Nanobody recognition of a jacalin-type lectin domain

The target was a jacalin-type lectin domain-containing protein from unclassified Acidobacteriota, of which this sequence may be a single domain.

Target: MQAQHHVPAATILSNWSDDPWTNGVQVDRMEDMEKLVVRTWNSIYEITIIEGRSGEILVRGGQFFPELTPARLTGATIGGCFCKMRGIYTGFRMEINANGQRTVTTPVRSIGILA

Starting nanobody: EVQLQASGGGLVQAGGSLRLSCAASGRTFSIYAIAWFRQAPGKEREFVTAILWSGGITSYTDSVKGRFTISRDNAKNTVYLEMNSLKPEDTAVYYCATELDDYPDDMLYDDIKEYWGQGTQVTVSS

Predicted starting complex, target first:
């Protein structure tokens, strides 16, 4: 598993991965206040790590999070039959819990880390 | 609806090989990925390998890397798991599972449908 690099507003594409099954991050290994930009098939998610070990994040993106929202990242899933806890991986969906709702994104295309 | 049929299990000596098949029928053009899981007696079901249906990109759990190969034949709507250099610890019921790419938007988790095949027994004797 490879951690991603910084992705500033003028994105440096060399930090993105096109290998959907082998590239990802474990948010439980990231530091508080680190930021991710995650592109899915239909959306862009902005994620700030609040407490990585518990999966506590702030998230904006997709139809369920139009504004920055406190949430918990459960992990990476291909549906209901597999979940790599606290992970975000290309080729997998993200499962995110907020406001009593368990939500699942479209598949992740790429992941960038912002400083 | 999609139906999955796993087959190809059997008894084999350690060091031997088997080829498992997971044949899909129904709305197969909507398949996103097929994954293999296994469950040994008294243990939790564990992820083994997966393949993206459209891209052919694969992933493997560490204990099977270099020994197992997943592949697909889109013309037959079938995913294969070639298992080489088999060890007694590979003994398990093997299941294939999928989800459909019918979801153009984000979803509530409870609305996701998952599809599992019946398991096929693999027994590796020493």
């Amino acid at each position: 598993m490879q951690a991603q690099h910084h992705v500033p507003a003028a994105t440096i594409l060399s930090n993105w991965s096109d290998d959907p099954w082998t590239n990802g991050v474990q948010v439980d290994r990231m530091e508080d206040m680190e930021k991710l930009v995650v592109r899915t098939w239909n959306s862009i998610y902005e994620i700030t790590i609040i407490e990585g070990r518990s999966g506590e994040i702030l998230v904006r993106g997709g139809q369920f999070f139009p504004e920055l929202t406190p949430a918990r990242l459960t992990g990476a899933t291909i549906g209901g039959c597999f979940c790599k806890m606290r992970g975000i991986y290309t080729g997998f969906r993200m499962e995110i819990n907020a406001n009593g709702q368990r939500t699942v994104t479209t598949p992740v295309r790429s992941i960038g880390i912002l400083a | 609806e999609v139906q999955l049929q796993a087959s190809g299990g059997g008894l084999v000596q350690a060091g031997g090989s088997l080829r498992l098949s997971c044949a899909a029928s129904g709305r197969t053009f909507s398949i996103y990925a097929i994954a293999w899981f296994r469950q040994a007696p008294g243990k939790e079901r564990e992820f083994v390998t997966a393949i993206l249906w459209s891209g052919g990109i694969t992933s493997y759990t560490d204990s099977v890397k270099g020994r197992f190969t997943i592949s697909r034949d889109n013309a037959k709507n079938t995913v294969y798991l070639e298992m080489n250099s088999l060890k007694p610890e590979d003994t398990a019921v093997y299941y294939c599972a999928t989800e459909l790419d019918d979801y153009p938007d984000d979803m509530l988790y409870d609305d996701i449908k998952e599809y599992w095949g019946q398991g096929t027994q693999v027994t590796v004797s020493s």

The site combined strands, including target I78, R93 and R102 to V104, with loops bearing W21, W41, Q63 and F64. The nanobody initially engaged it mainly through CDR3, with help from CDR1 and the framework. Numbering ran sequentially along each chain, without an antibody scheme. All structures and effects described here came from computational prediction, and none was confirmed by experiment. Each variant was built on and compared with the incumbent, the best design up to that point.

(1) The first variant was S59T + P104L + D106S. In CDR3, D106 hydrogen-bonded to target Y45, Q63 and T106, and P104 grazed N42 and T106; S59 in CDR2 had no steady partner. The combination was predicted to be neutral and was not retained. The pose shifted, S106 made only marginal contact, and CDR3 lost backbone bonds to target R102 and V104. New packing of T59 against target W21, and of framework F47 against I78 and C83, may have compensated.

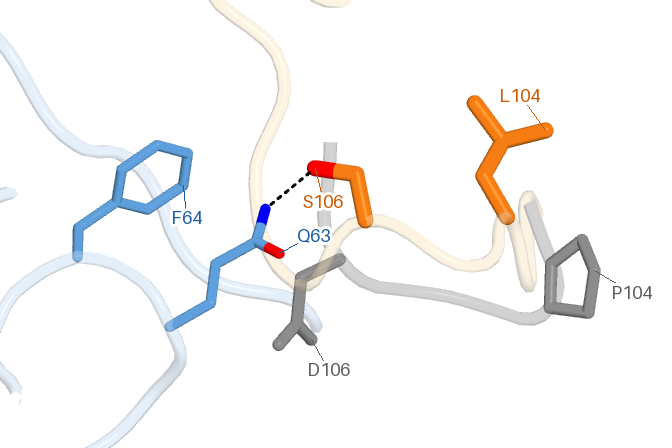
D106S and P104L near target Q63 and F64, with the old binder laid onto the new pose; old side chains are gray, new ones orange and target residues blue. Dashes in these pictures mark polar contacts in a single prediction; the description keeps to bonds found in a majority of the models.

(2) Y32N + I51L + D106M again altered the polar network at D106, along with Y32 in CDR1, which hydrogen-bonded to the backbone of target G91. I51 in CDR2 had no regular contact. These edits were predicted to be deleterious. No reliable pose emerged, so the cause was uncertain, although methionine could not have reproduced the aspartate's side-chain bonds.

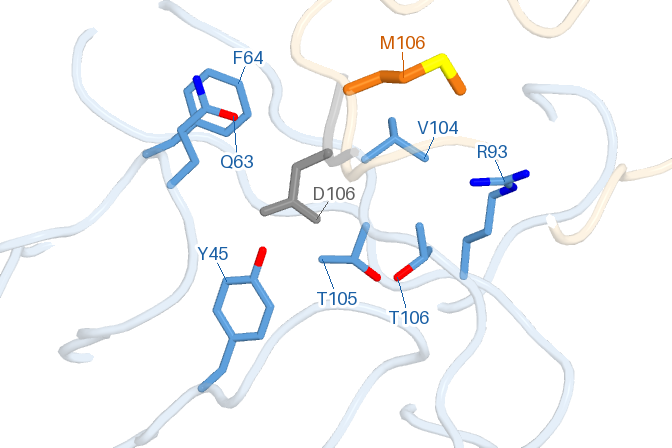
D106M among target Y45, Q63, F64 and T106.

(3) Y109V + I112L changed CDR3 where Y109 lay against target G80, E95, R102 and V104, and I112 against G79 and V104. The pair was predicted to be beneficial and became the incumbent. In a shifted pose, V109 kept the backbone bond to target R102 and met E95 and T103, while L112 only brushed G80. Valine favors extended backbones and may have suited this strand-like pairing.

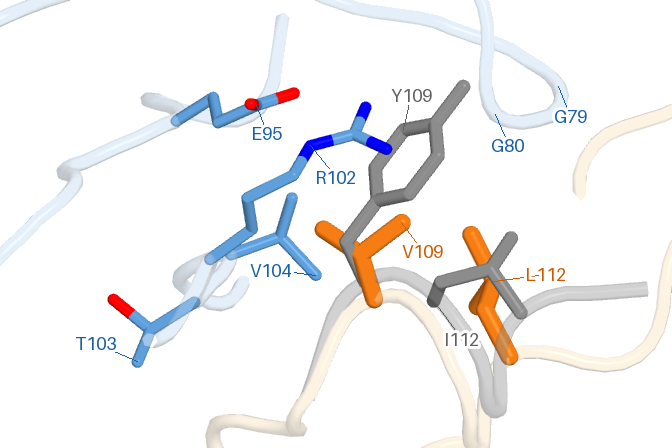
Y109V and I112L beside target G79, G80, E95 and R102 to V104.

(4) E99K + L100I + D106N fell entirely within CDR3. E99 now formed a salt bridge with target R93 and a hydrogen bond to the G79 backbone, L100 skimmed R93, and D106 retained its network. The variant was predicted to be strongly deleterious and could not be placed with confidence. Lysine facing an arginine was a plausible cause, but either other edit could have contributed.

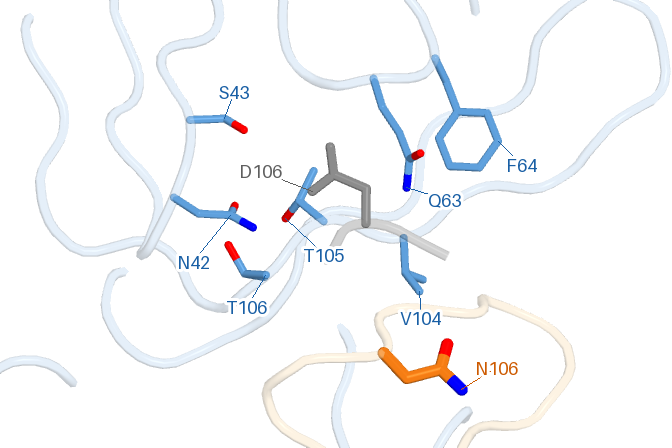
D106N near target Q63, F64 and T106, with the variant laid onto the earlier pose.

(5) In Y32D + S59I + E99Y, the binder gave up the E99 salt bridge and the contacts of Y32 with target W41, P107 and G91; S59 had only grazed F92. The net effect was predicted to be neutral, leaving the incumbent in place. The pose moved, D32 took over the bridge to target R93, Y99 rested on G79, and I59 met W21 and F92. Apparently the acidic partner for R93 could come from another loop.

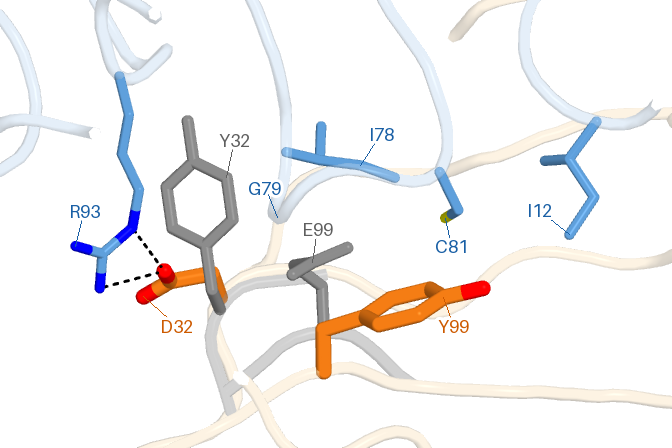
E99Y and Y32D near target I78, G79 and R93, with the old binder laid onto the new pose.

(6) Y32V + L52F + V109L replaced Y32 at target W41, G91 and P107, L52 of CDR2 at W21, and V109 beside the R102 strand. Together they were predicted to be deleterious. F52 reached target G91 and F92, and L109 preserved the backbone pairing, but V32 had no lasting contact. Losing the tyrosine's ring and hydrogen bond may have outweighed the new packing.

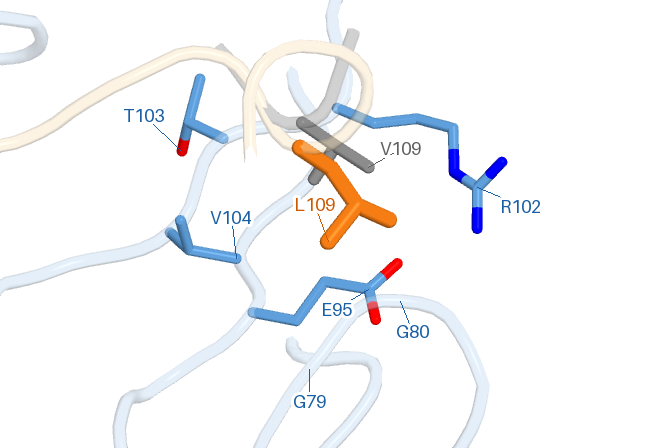
V109L beside target G80, E95, R102 and V104.

(7) E99H + D101L + V109E altered the binder's partner for target R93, a CDR3 aspartate without steady contact, and the valine against target E95. The set was predicted to be strongly deleterious. With no trustworthy pose, explanations were tentative: histidine would not replace the salt bridge, and E109 might have been repelled by target E95.

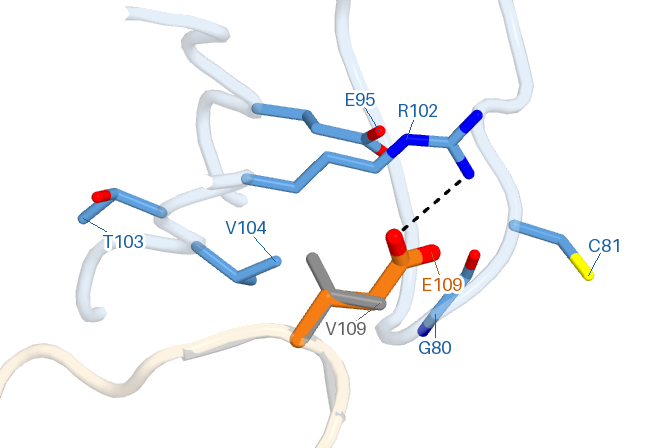
V109E near target E95, R102 and V104.

(8) Y103G + V109Y removed a CDR3 ring that lightly touched target R93 and T106, and restored the original tyrosine where valine met E95, R102 and T103. This was predicted to be deleterious. Y109 hydrogen-bonded to the target G80 backbone, but G103 made no steady contact and binder Y32 lost its bond to G91. Glycine may have loosened the loop, or tyrosine may have fitted less well than valine.

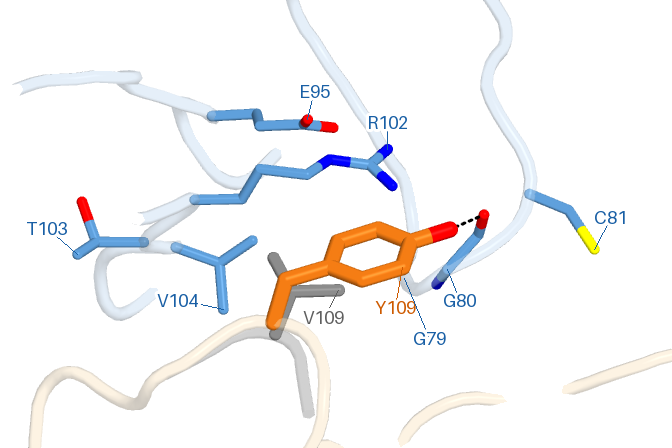
V109Y beside target G80, E95, R102 and V104.

(9) L52E + I57S made CDR2 more polar where L52 touched target W21 and I57 touched P20. The edits were predicted to be beneficial and were carried forward. E52 stayed against W21, and S57 contacted both P20 and W21. Binder F37 also gained target I78, and L112 gained V104. The smaller serine may have let the loop settle closer, though neither edit was tested alone.

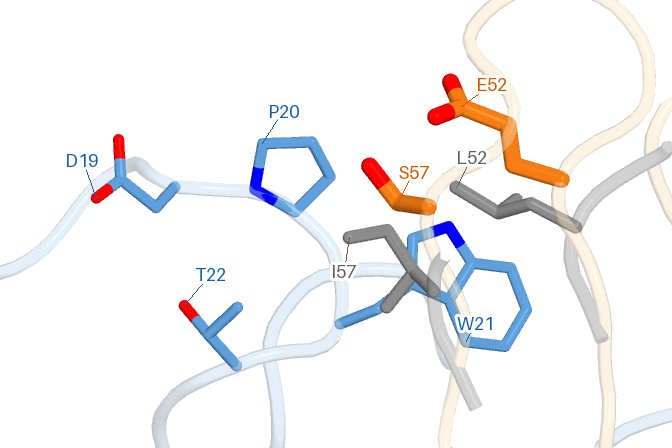
I57S and L52E beside target P20 and W21.

(10) A35L + S59L enlarged A35 of CDR1, at the edge of target I78, and S59, now against W21 and F92. The enlargement was predicted to be deleterious. L35 pressed against I78 and L59 kept the serine's partners, but binder Y32, F37 and E99 lost packing with target W21, I78 and R93, respectively. This suggested that added bulk displaced neighboring contacts.

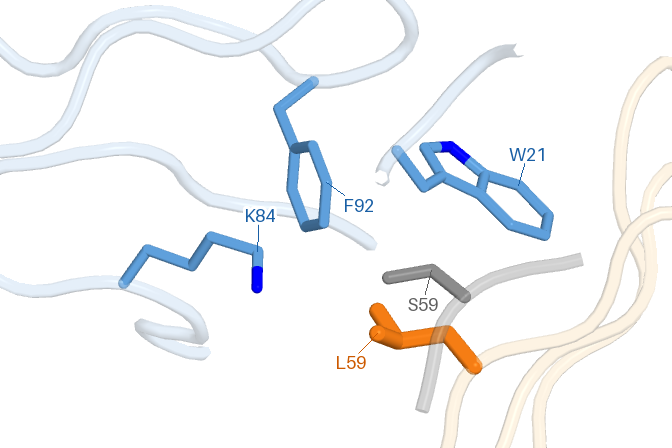
S59L near target W21, K84 and F92.

(11) Y32R + S59P changed two residues bordering target W21; Y32 also engaged W41, P107 and G91, and S59 touched F92. The result was predicted to be deleterious. R32 retained only W41, P59 moved to P20, and binder A33, A50 and E52 all left W21. Although F47 gained that tryptophan, the surface cradling it seemed disrupted.

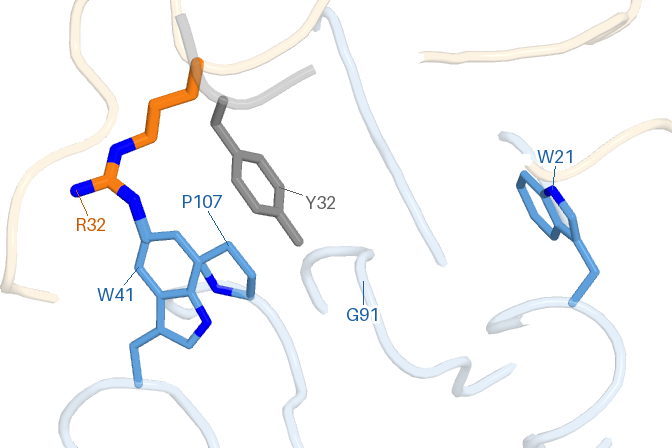
Y32R among target W21, W41, G91 and P107.

(12) Y32W + Y103K exchanged the tyrosine bonded to target G91 and the one skirting R93 and T106. This variant was predicted to be strongly deleterious. W32 spread across target W16, W21, W41, G91 and P107 but lacked the hydrogen bond, and K103 found no stable partner. Binder S57 and S59 also lost contacts. Broader aromatic packing apparently could not offset these losses, and lysine near R93 may have added a penalty.

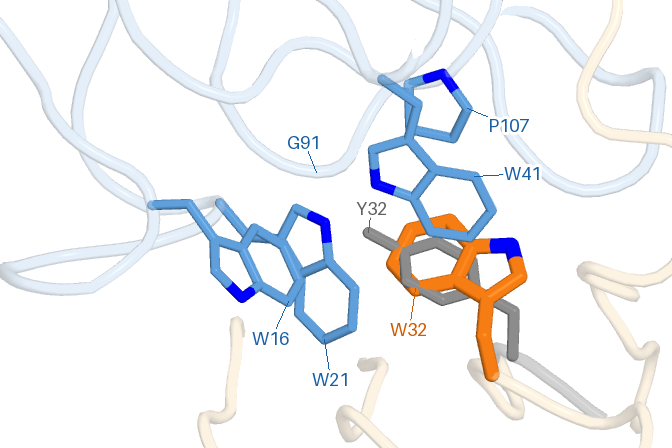
Y32W among target W16, W21, W41, G91 and P107.

(13) A33Y + D106N put a ring where A33 of CDR1 met target W21, and removed the charge from the residue bonded to Y45, Q63 and T106. The pair was predicted to be deleterious. N106 kept Y45 and Q63 but lost T105 and T106. Y33 added target I78, while binder S57, S59 and E99 shed packing contacts. Crowding at W21 and a thinner polar network were both plausible causes.

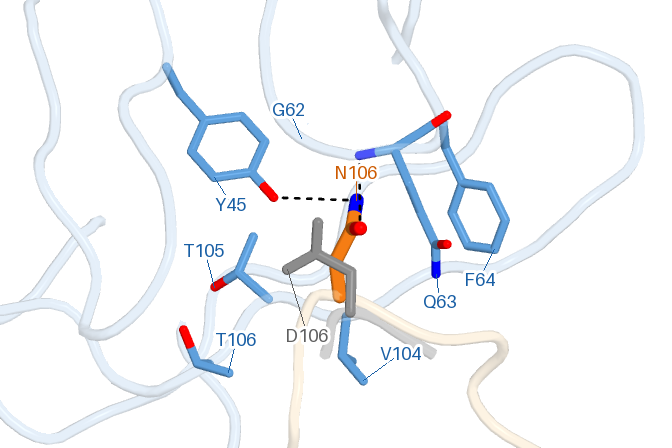
D106N among target Y45, Q63, F64, T105 and T106.

(14) M107V + L108I + E114N returned to CDR3. M107 paired its backbone with target V104, L108 lay against F64 and Q101, and E114 grazed G79 and G80. These edits were predicted to be beneficial and gave a new incumbent. V107 and I108 kept their predecessors' contacts, N114 settled against G79, and binder L112 lost target V104. The contacts explained little, but beta-branched side chains may have stabilized the extended segment.

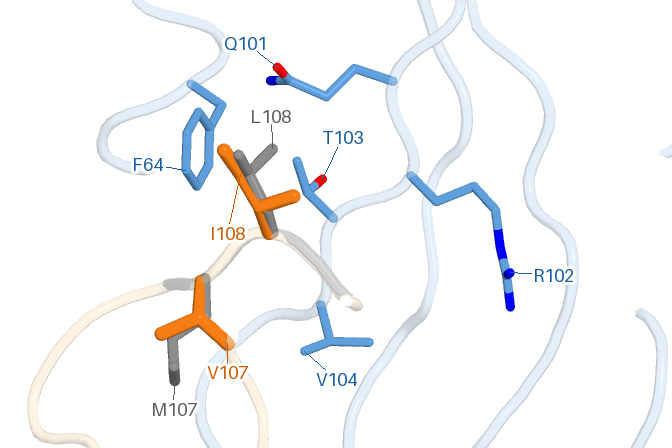
L108I and M107V beside target F64 and Q101 to V104.

(15) Y32F + A33D + Y103V removed the hydroxyl available to target G91, placed a charge at the alanine touching W21, and shortened the residue near R93 and T106. The combination was predicted to be strongly deleterious. No dependable pose was obtained; burying aspartate against tryptophan could have been costly, but the effects were inseparable.

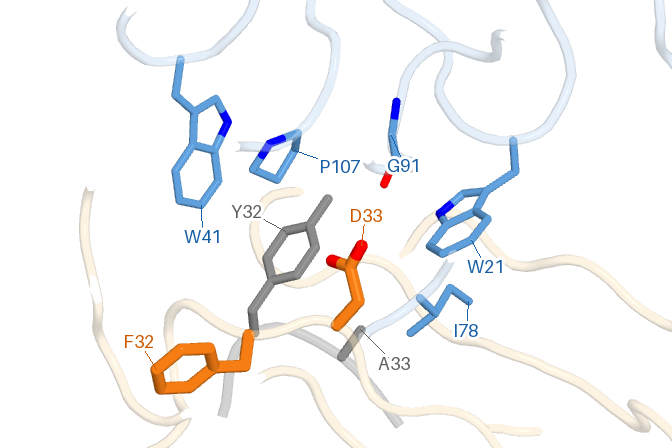
Y32F and A33D near target W21, W41, G91 and P107.

(16) D106Y + L112Q replaced the aspartate bonded to target Y45, Q63 and T106, and the leucine now resting on R93. The change was predicted to be strongly deleterious. In a shifted pose, binder D105 took over target Y45, Y106 displaced V107 as the backbone partner of V104, and Q112 had no consistent contact. The bulky tyrosine probably pushed CDR3 out of register.

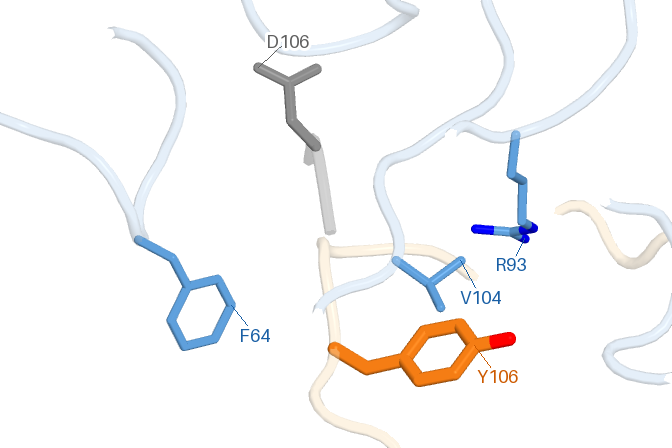
D106Y near target F64, R93 and V104, with the old binder laid onto the new pose.

(17) S57I + I108L + L112V reversed two retained edits, at target P20 and W21 and at F64 and Q101, and shortened the leucine against R93. It was predicted to be strongly deleterious. I57 and L108 kept the same partners, whereas V112 left R93 and only brushed V104, and binder A35 lost I78. Lost cover over R93 or subtler changes of shape may have been responsible.

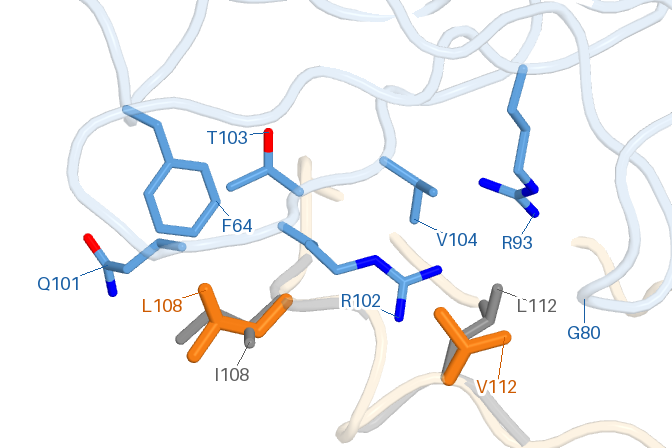
I108L and L112V near target F64, R93, Q101 and V104.

(18) I51A + L100I altered I51, which glanced off target W21, and L100, whose backbone now hydrogen-bonded to R93. These modest edits were predicted to be strongly deleterious. A51 lost contact, I100 lost the hydrogen bond, and binder S57 left W21. The contacts only partly explained so large an effect; both original side chains may have supported their loops' conformations.

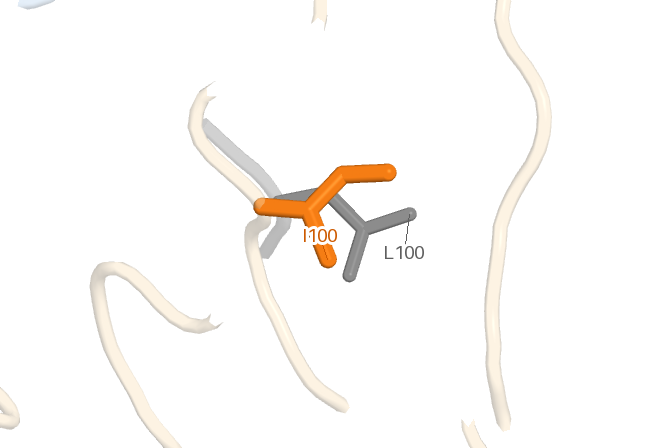
L100I, with no target residue close enough to be drawn.

The best design overall was variant 14, carrying L52E + I57S + M107V + L108I + Y109V + I112L + E114N. It was predicted to be far better than the start, with a confidently modelled interface.

Final nanobody: EVQLQASGGGLVQAGGSLRLSCAASGRTFSIYAIAWFRQAPGKEREFVTAIEWSGGSTSYTDSVKGRFTISRDNAKNTVYLEMNSLKPEDTAVYYCATELDDYPDDVIVDDLKNYWGQGTQVTVSS

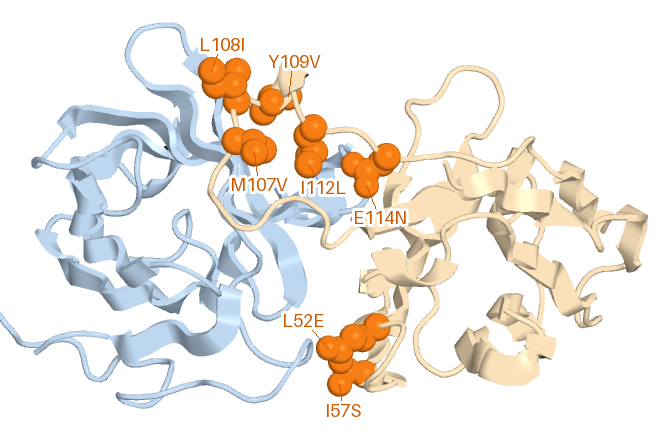
The final complex, with the target pale blue, the binder pale orange and side chains differing from the start as orange spheres.

The predictions favored an extended CDR3 with beta-branched hydrophobic residues at 107 to 109, pairing its backbone with target V104 and R102 and covering F64. They favored aspartate at binder 106 for target Y45, Q63 and T106, and an acidic partner for R93, supplied by E99 with L100 and L112 alongside. Binder Y32 offered both a ring for target W21, W41 and P107 and a hydrogen bond to G91. Small residues at binder 33, 35, 57 and 59, together with E52, suited the surface around target W21 and I78, while framework F37, F47 and W116 covered I78, C81, C83 and F92.

The predictions generally disfavored bulk at binder 33, 35 and 106, removal of the R93 salt bridge without a substitute, and replacement of I51, L100 or Y103 despite their sparse contacts. Because every variant combined edits, these preferences remained inferences, and none had been tested by a binding measurement.